How does a small helical protein grip a surface made of loops? This site on a Bacteroidota riboflavin kinase mixes charged side chains, which need polar partners when they give up water, with prolines and other greasy groups, which prefer to be covered. All structures and binding effects described here come from computation, and none has been measured in a laboratory.

The target sequence is: MKVEAVIKQGHGVASGKAKDPRYPKGTLQAQSQHFSQKGLDLSPYFLGTINLDIAPFSFKILHPKHFLENINWSRFIPPENFYFFDVSLHINENSYKGLIYMPDPATKAEHFQNPTILELLLPKIDGLNYGDAVTIEVDDEQIELKKTLEKPDQK

The starting binder, an 81-residue minibinder, is: QELSDEELDRISDSRELLRYIQARFSDDFDGYVDFYLRQRRRLGNSEPGRIHRRAFDRFYFQMSYEQQVRLVELADEYDAQ

Structure prediction before any mutation:
């Protein structure tokens, strides 16, 4: 399935641009060895995420490409789970393969609301700017992207 | 008032826990960091542990940069024990 998305500025947490003293090289650098020990090698990718706004679409997790459980990557937080899904980014006539990177939202005590922001791991791509419109393509067996229609839950 | 571990573990709302933390540790940053590190070690991925993690996340982003650096120094000292 192909969906149009807009490149958004993130907070720089994954890459380390946020200058968080806990993770001076970013959270992805701190996590990467732990992912590798579980069989997922991030070396093909730039160690940072591209943030994409997929509104009016939201996502539903189906059968992730990788589901890495109980990753103890930080001495400051309990171990976390991570979902990864295959994705392609299409710009002009070029296509770049990567992964959607998604820390597990299911550990939250609050009601889950599907976010419209996806974080992508991609090779380094020159010439991308915030606000650029791009097309992404996902595997419908792994993750579902659909327009959110507000419906009463209590019908 | 200081809550016991049993009383803390009954808090099911991270906002309630954060209010307790802010009242107890408002002028004792090092005390809070020691408290959090001990609770994290004790609780791990338990439900109370996840509540503490969410309260910690909210508090961490209220910290100054200098406090965030101090947190890392205290964690290094804690891990060296």
């Amino acid at each position: 399935m192909k969906v149009e998305a807009v490149i958004k500025q993130g907070h720089g947490v994954a890459s380390g641009k946020a200058k968080d003293p806990r993770y001076p090289k970013g959270t992805l650098q701190a996590q990467s060895q732990h992912f590798s020990q579980k069989g997922l090698d991030l070396s093909p990718y730039f160690l940072g995420t591209i943030n994409l706004d997929i509104a009016p679409f939201s996502f539903k997790i189906l059968h992730p490409k990788h589901f890495l459980e109980n990753i103890n990557w930080s001495r400051f937080i309990p171990p976390e789970n991570f979902y990864f899904f295959d994705v392609s980014l299409h710009i002009n006539e070029n296509s770049y393969k990567g992964l959607i990177y998604m820390p597990d939202p299911a550990t939250k005590a609050e009601h889950f609301q599907n976010p419209t922001i996806l974080e992508l791991l991609l090779p380094k791509i020159d010439g991308l700017n915030y606000g650029d419109a791009v097309t992404i393509e996902v595997d419908d067996e792994q993750i579902e992207l659909k327009k959110t229609l507000e419906k009463p839950d209590q019908k | 008032q200081e809550l016991s571990d049993e009383e803390l573990d009954r808090i099911s709302d991270s906002r309630e826990l954060l209010r307790y933390i802010q009242a107890r540790f408002s002028d004792d940053f090092d005390g809070y960091v020691d408290f959090y590190l001990r609770q994290r070690r004790r609780l791990g991925n338990s439900e109370p542990g996840r509540i503490h993690r969410r309260a910690f996340d909210r508090f961490y982003f209220q910290m100054s940069y200098e406090q965030q650096v101090r947190l890392v120094e205290l964690a290094d000292e804690y891990d060296a024990q």

The binder meets two main stretches of the target. At the target's D20, P21 and R22, it places Y60 from helix 4 and several side chains from helix 5. At the target's R75 through P79, it uses helices 3 and 4 and the loop between them, while its D76 and D79 on helix 5 form salt bridges with R75. Each mutant is made from the best design so far and compared with it.

What does R54Y do on the binder's helix 4? Predicted affinity is about the same. The arginine rests against the target's A109, whereas the tyrosine lies on P78 and hydrogen bonds to the backbone of T107. This looks like an even trade, and the starting design stays.

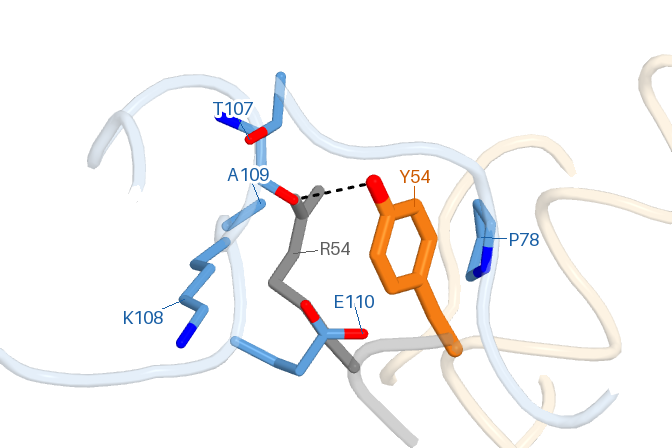
R54Y near the target's P78, T107 and A109, with the old side chain in gray, the new one in orange and target residues in blue. The close-ups each come from a single predicted structure, whose polar contacts are dashed; the discussion ignores those that don't recur across predictions.

How about R53M/Y65K, on helices 4 and 5? The model again sees little difference in binding. Methionine gives up the arginine's salt bridge to the target's E80 but extends its packing from I77 and P78 to F76. Lysine stays against the target's P21, as the tyrosine does, and adds a hydrogen bond to the K19 backbone. The pose shifts, and the pair is not kept.

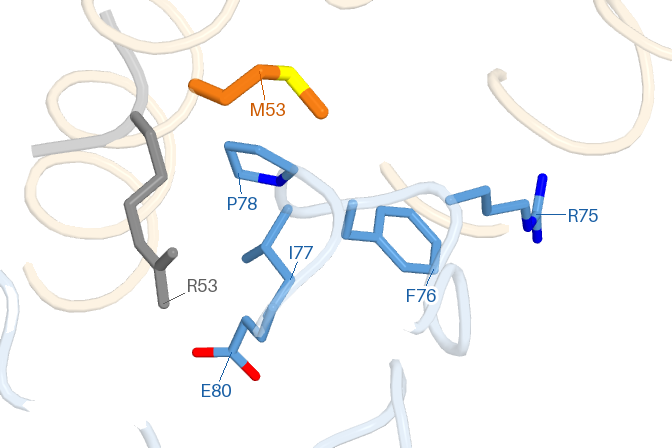
R53M beside the target's F76, I77, P78 and E80.

Can the binder take R54Y/Y60R/Q68E? Predicted affinity is far lower, and the model cannot place the mutant reliably. In the starting design, Y60 packs and hydrogen bonds against the target's D20 and R22, and Q68 lies on P21. Since R54Y alone is neutral, suspicion falls on the other two, which bring a positive charge toward R22 and a negative one toward a proline ring.

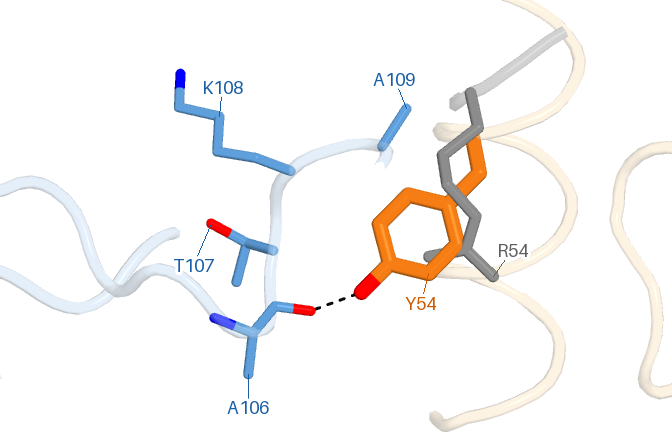
R54Y with the target's A106 through A109.

What happens when Y60F removes just the tyrosine's hydroxyl? Predicted affinity holds roughly level. The hydrogen bonds to the target's D20 and R22 disappear, and the ring now packs against P21 and R22. The hydroxyl seems dispensable here, but removing it earns nothing, so Y60 stays.

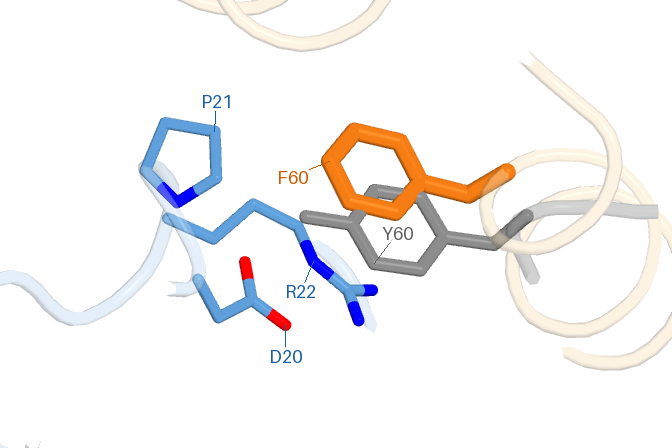
Y60F against the target's D20, P21 and R22.

Where does N45L/Y65K lead? This mutant is more likely to bind, by the model, and becomes the best design so far. In the binder's loop, N45 packs on the target's P79 and hydrogen bonds to its backbone, while leucine only grazes N72 and P79. K65 exchanges the tyrosine's packing on P21 for a hydrogen bond to the target's K19 backbone.

The pose also shifts, bringing the binder's R50 onto the target's P79 and letting R53 hydrogen bond to the R75 backbone. The gain may come from this reseating, and neither mutation can claim it alone.

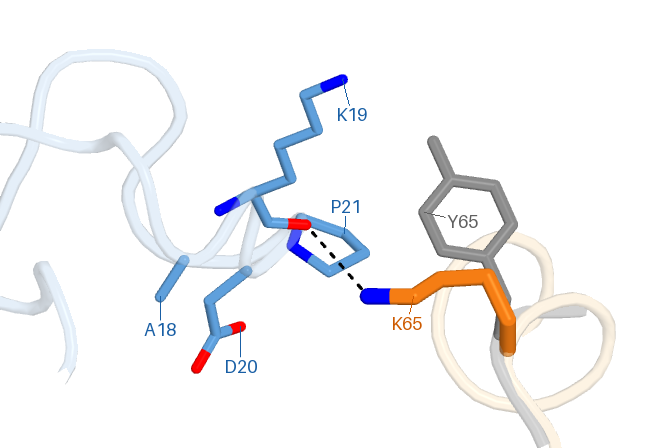
Y65K beside the target's A18 through P21.

Does Y60L work in this new setting? The change is computed to be strongly unfavorable, with no dependable pose. Tyrosine hydrogen bonds to the target's D20 and covers D20 and R22. Leucine is greasy like phenylalanine, but shorter and branched, which suggests that this spot needs a broad, flat ring. The mutation is dropped.

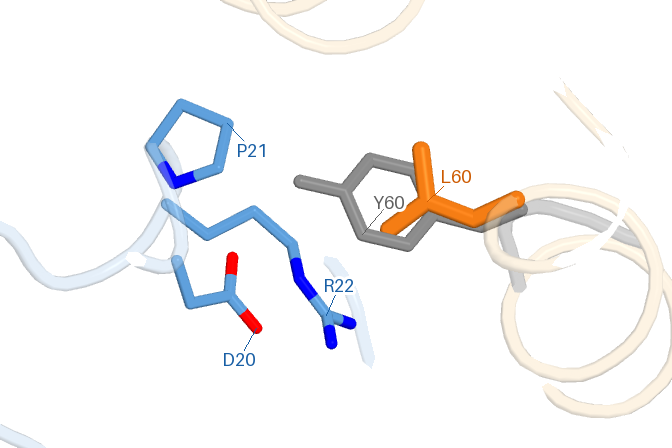
Y60L with the target's D20, P21 and R22.

What comes of shortening two helix 4 arginines with R50A/R54V? Predicted affinity is lower, so both arginines stay. R50 lies on the target's P78 and P79, and R54 on P78. Alanine hardly reaches P78, valine makes no lasting contact, and the binder's R53 loses its bond to the target's R75 backbone. The arginines' long carbon stems probably serve as a cover for the prolines.

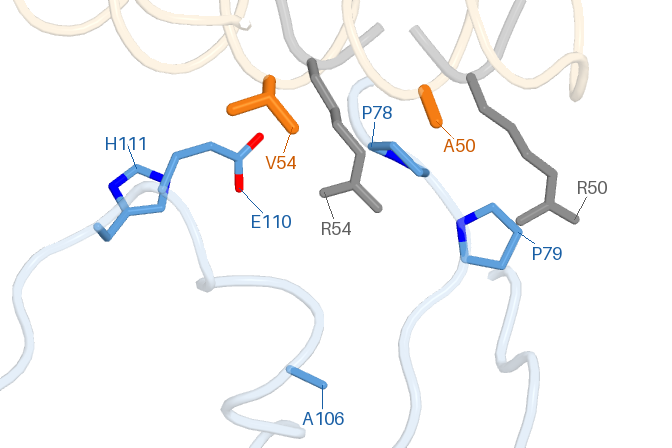
R50A/R54V near the target's P78 and P79.

How do the two acids of L45D/Y60E fare? By the model, this mutant is much less likely to bind, and it finds no convincing placement. L45D puts a charge where leucine brushes the target's N72 and P79. Y60E removes the ring and brings a carboxylate toward the target's D20, where repulsion is plausible. Either could contribute, and neither is kept.

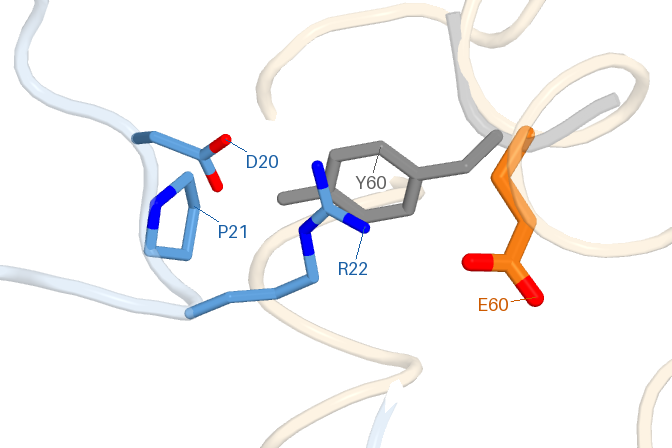
Y60E by the target's D20, P21 and R22, with the mutant laid onto the earlier design's pose.

What about the conservative pair Y60F/D76E? Predicted affinity falls sharply, and the pair is set aside. F60 again packs on the target's P21 and R22 without bonding to D20. On helix 5, D76 forms a salt bridge with the target's R75, but the longer glutamate scarcely meets it. Y60F was neutral in the starting design, so D76E or the combination is the likelier cause, though these contacts do not explain so large a drop.

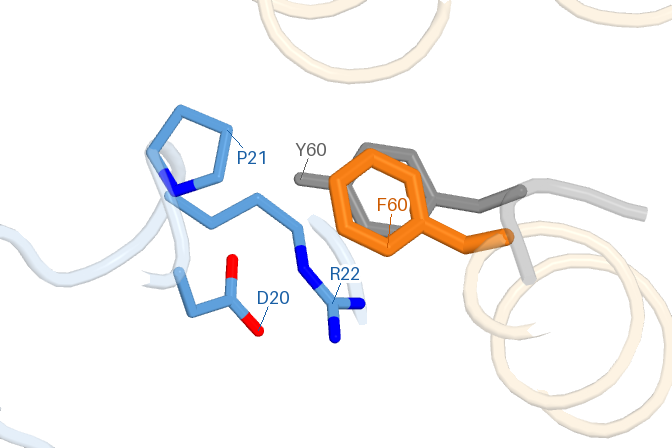
Y60F next to the target's D20, P21 and R22.

What is the effect of R50K/R53M/L74A? It is computed to be favorable, and this mutant becomes the best design so far. K50 keeps the contact with the target's P78 but lets go of P79. M53 loses the arginine's bond to the R75 backbone and packs across the target's F76, I77 and P78, adding F76. Position 74 on helix 5 has no steady contact before or after. A flexible, nonpolar methionine suits that greasy stretch, but R53M also appeared in a neutral mutant, so the credit belongs to the set.

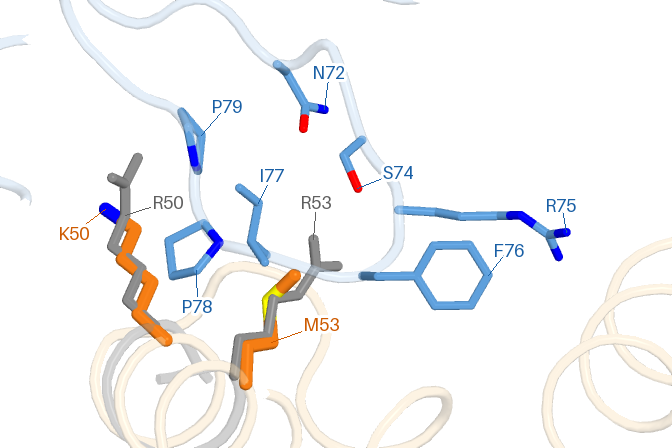
R53M and R50K along the target's F76 through P79.

Does Q62E on helix 4 matter? Predicted affinity is essentially unchanged. Neither glutamine nor glutamate keeps a contact with the target, so the added charge apparently has little to act on. Q62 stays.

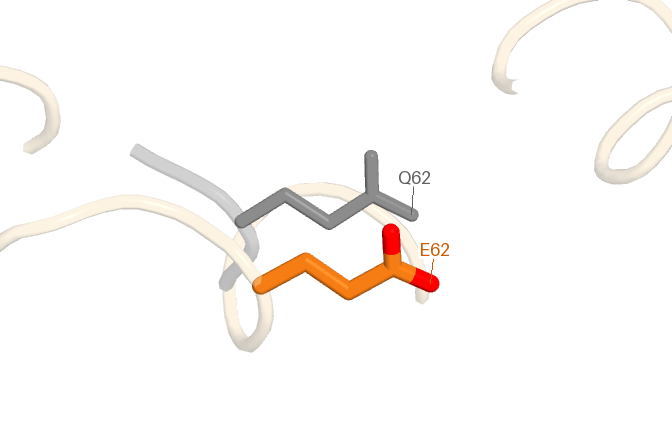
Q62E, with no target residue close enough to be drawn.

How does L45F/F61L/D76K compare? The model finds it less likely to bind, and it is not kept. L45 by now packs on the target's P79, and phenylalanine adds N72. F61 on helix 4 skims the target's D20 and R22, and leucine skims only R22. K76 replaces the salt bridge to the target's R75 with a like charge that hardly touches it.

Elsewhere, the binder's R54 leaves P78 and D57 leaves I77, while R40 is no longer close to the like-charged R75. The charge reversal is a reasonable suspect, though it is not tested alone.

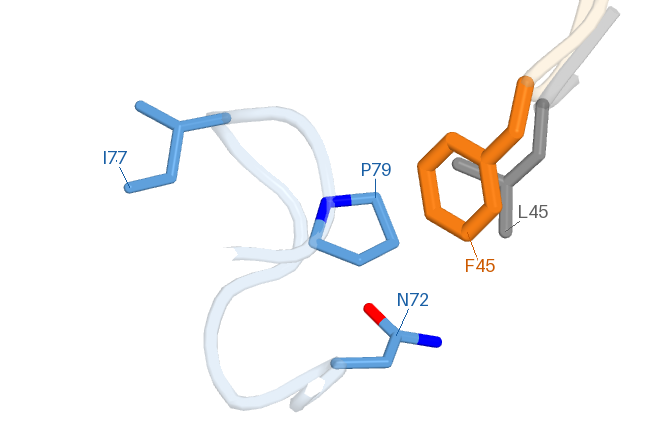
L45F beside the target's N72, I77 and P79.

What follows from Y60F/K65S/A75V? Predicted affinity goes down, leaving the best design so far in place. F60 makes its familiar swap to packing on the target's P21 and R22. K65 bonds to the K19 backbone and now also lies on P21, and the short serine does neither. On helix 5, valine packs on the target's F76, where alanine only brushes R75 and F76.

The binder's R40 gains a bond to the target's R75 backbone, but M53 comes off F76 and I77, and R54 off P78. Contact thus thins on both loops, which may explain the loss.

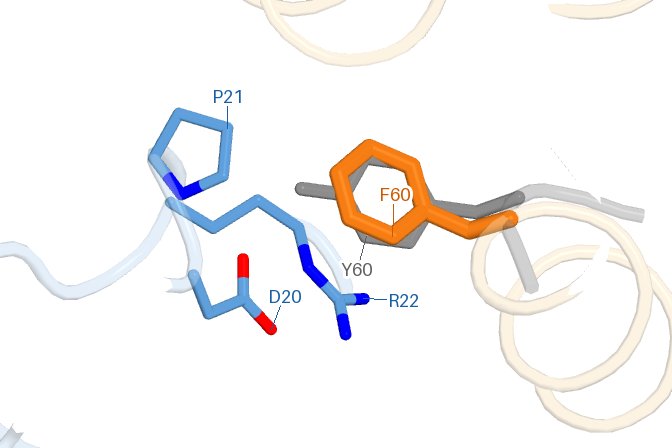
Y60F facing the target's D20, P21 and R22.

Is there room for Y60Q/D76Y? The pair is computed to be highly unfavorable and yields no trustworthy pose, so it is discarded. Glutamine can hydrogen bond but has no ring to lay over the target's D20 and R22, and tyrosine at 76 has no charge to pair with the target's R75. Their separate effects are unknown.

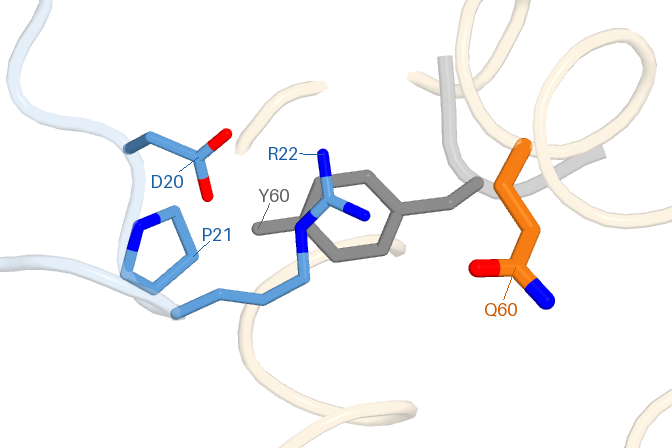
Y60Q near the target's D20, P21 and R22.

What does F61H do on helix 4? Predicted affinity is higher, making this the best design so far. Phenylalanine makes only glancing contact with the target's D20 and R22, while histidine hydrogen bonds to R22. An unprotonated ring nitrogen can accept a hydrogen bond from arginine, so a polar ring probably makes better use of this charged edge.

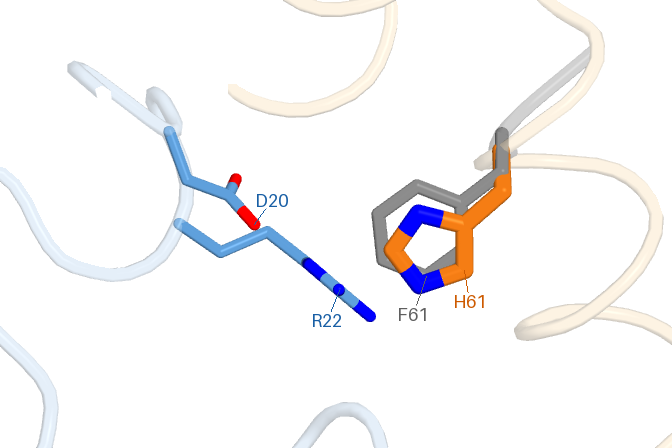
F61H beside the target's D20 and R22.

And the same side chain one position over, in Y60H? This mutant is far less likely to bind, by the model, and Y60 stays. Histidine holds no steady contact, losing the tyrosine's bond to the target's D20 and its packing on D20 and R22. The binder's K65 gains a bond to the target's A18 backbone but slips off P21. Being aromatic is apparently not enough at 60, where the larger, less polar six-membered ring seems to matter.

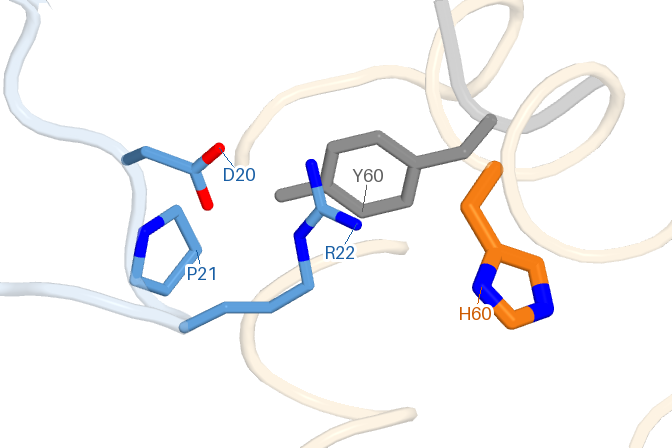
Y60H with the target's D20, P21 and R22.

What does Y60F/A75V give? Predicted affinity stays about where it is, and the pair is not adopted. F60 packs on the target's P21 and R22 and loses the D20 bond. A75 now bonds through its backbone to the target's R75, whereas valine packs on F76. The binder's K65 also loses its packing on P21. Comparison with Y60F/K65S/A75V points to K65S as the cost there, although the two mutants also differ at position 61.

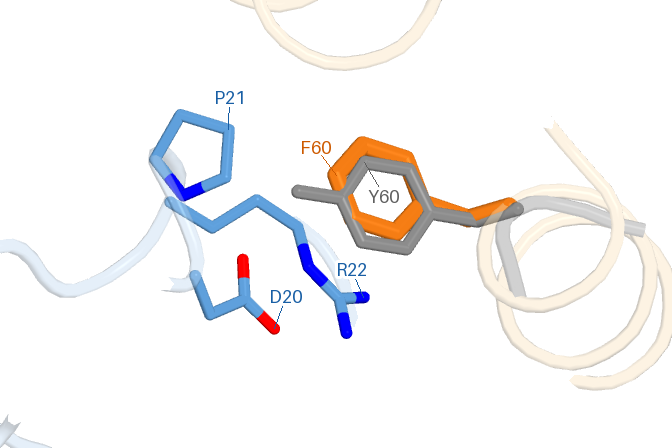
Y60F alongside the target's D20, P21 and R22.

The best design overall is therefore the one reached with F61H, carrying N45L/R50K/R53M/F61H/Y65K/L74A. Its predicted affinity is far higher than that of the starting binder, and the model is confident in its interface.

Its sequence is: QELSDEELDRISDSRELLRYIQARFSDDFDGYVDFYLRQRRRLGLSEPGKIHMRAFDRFYHQMSKEQQVRLVEAADEYDAQ

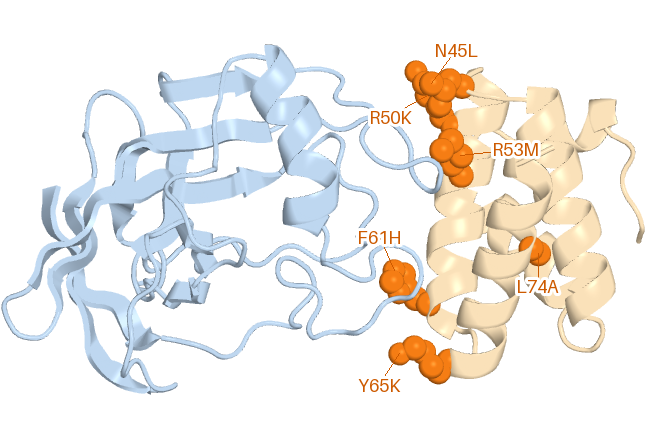
The final complex, with the target in pale blue, the binder in pale orange and the side chains that differ from the start as orange spheres.

What does this target want from a binder? At the target's D20, P21 and R22, the predictions favor tyrosine at binder position 60, with phenylalanine sometimes an equal substitute, and a hydrogen-bonding histidine at 61. Around them, the binder's D57 forms a salt bridge with R22, K65 reaches the K19 backbone, and K65, Q68, V69 and V72 cover P21.

Along the target's F76 through P79, the favored designs supply nonpolar surface from L45, M53 and the long stems of K50 and R54, though the mutations here gain only in combination. The target's R75 is met by the binder's aspartates at 76 and 79.

The predictions argue most clearly against leucine or histidine at 60, and every mutant lacking a six-membered ring there does far worse. They also disfavor shortening 50 and 54 together and, on evidence from combined mutations only, replacing D76 or cutting K65 down to serine.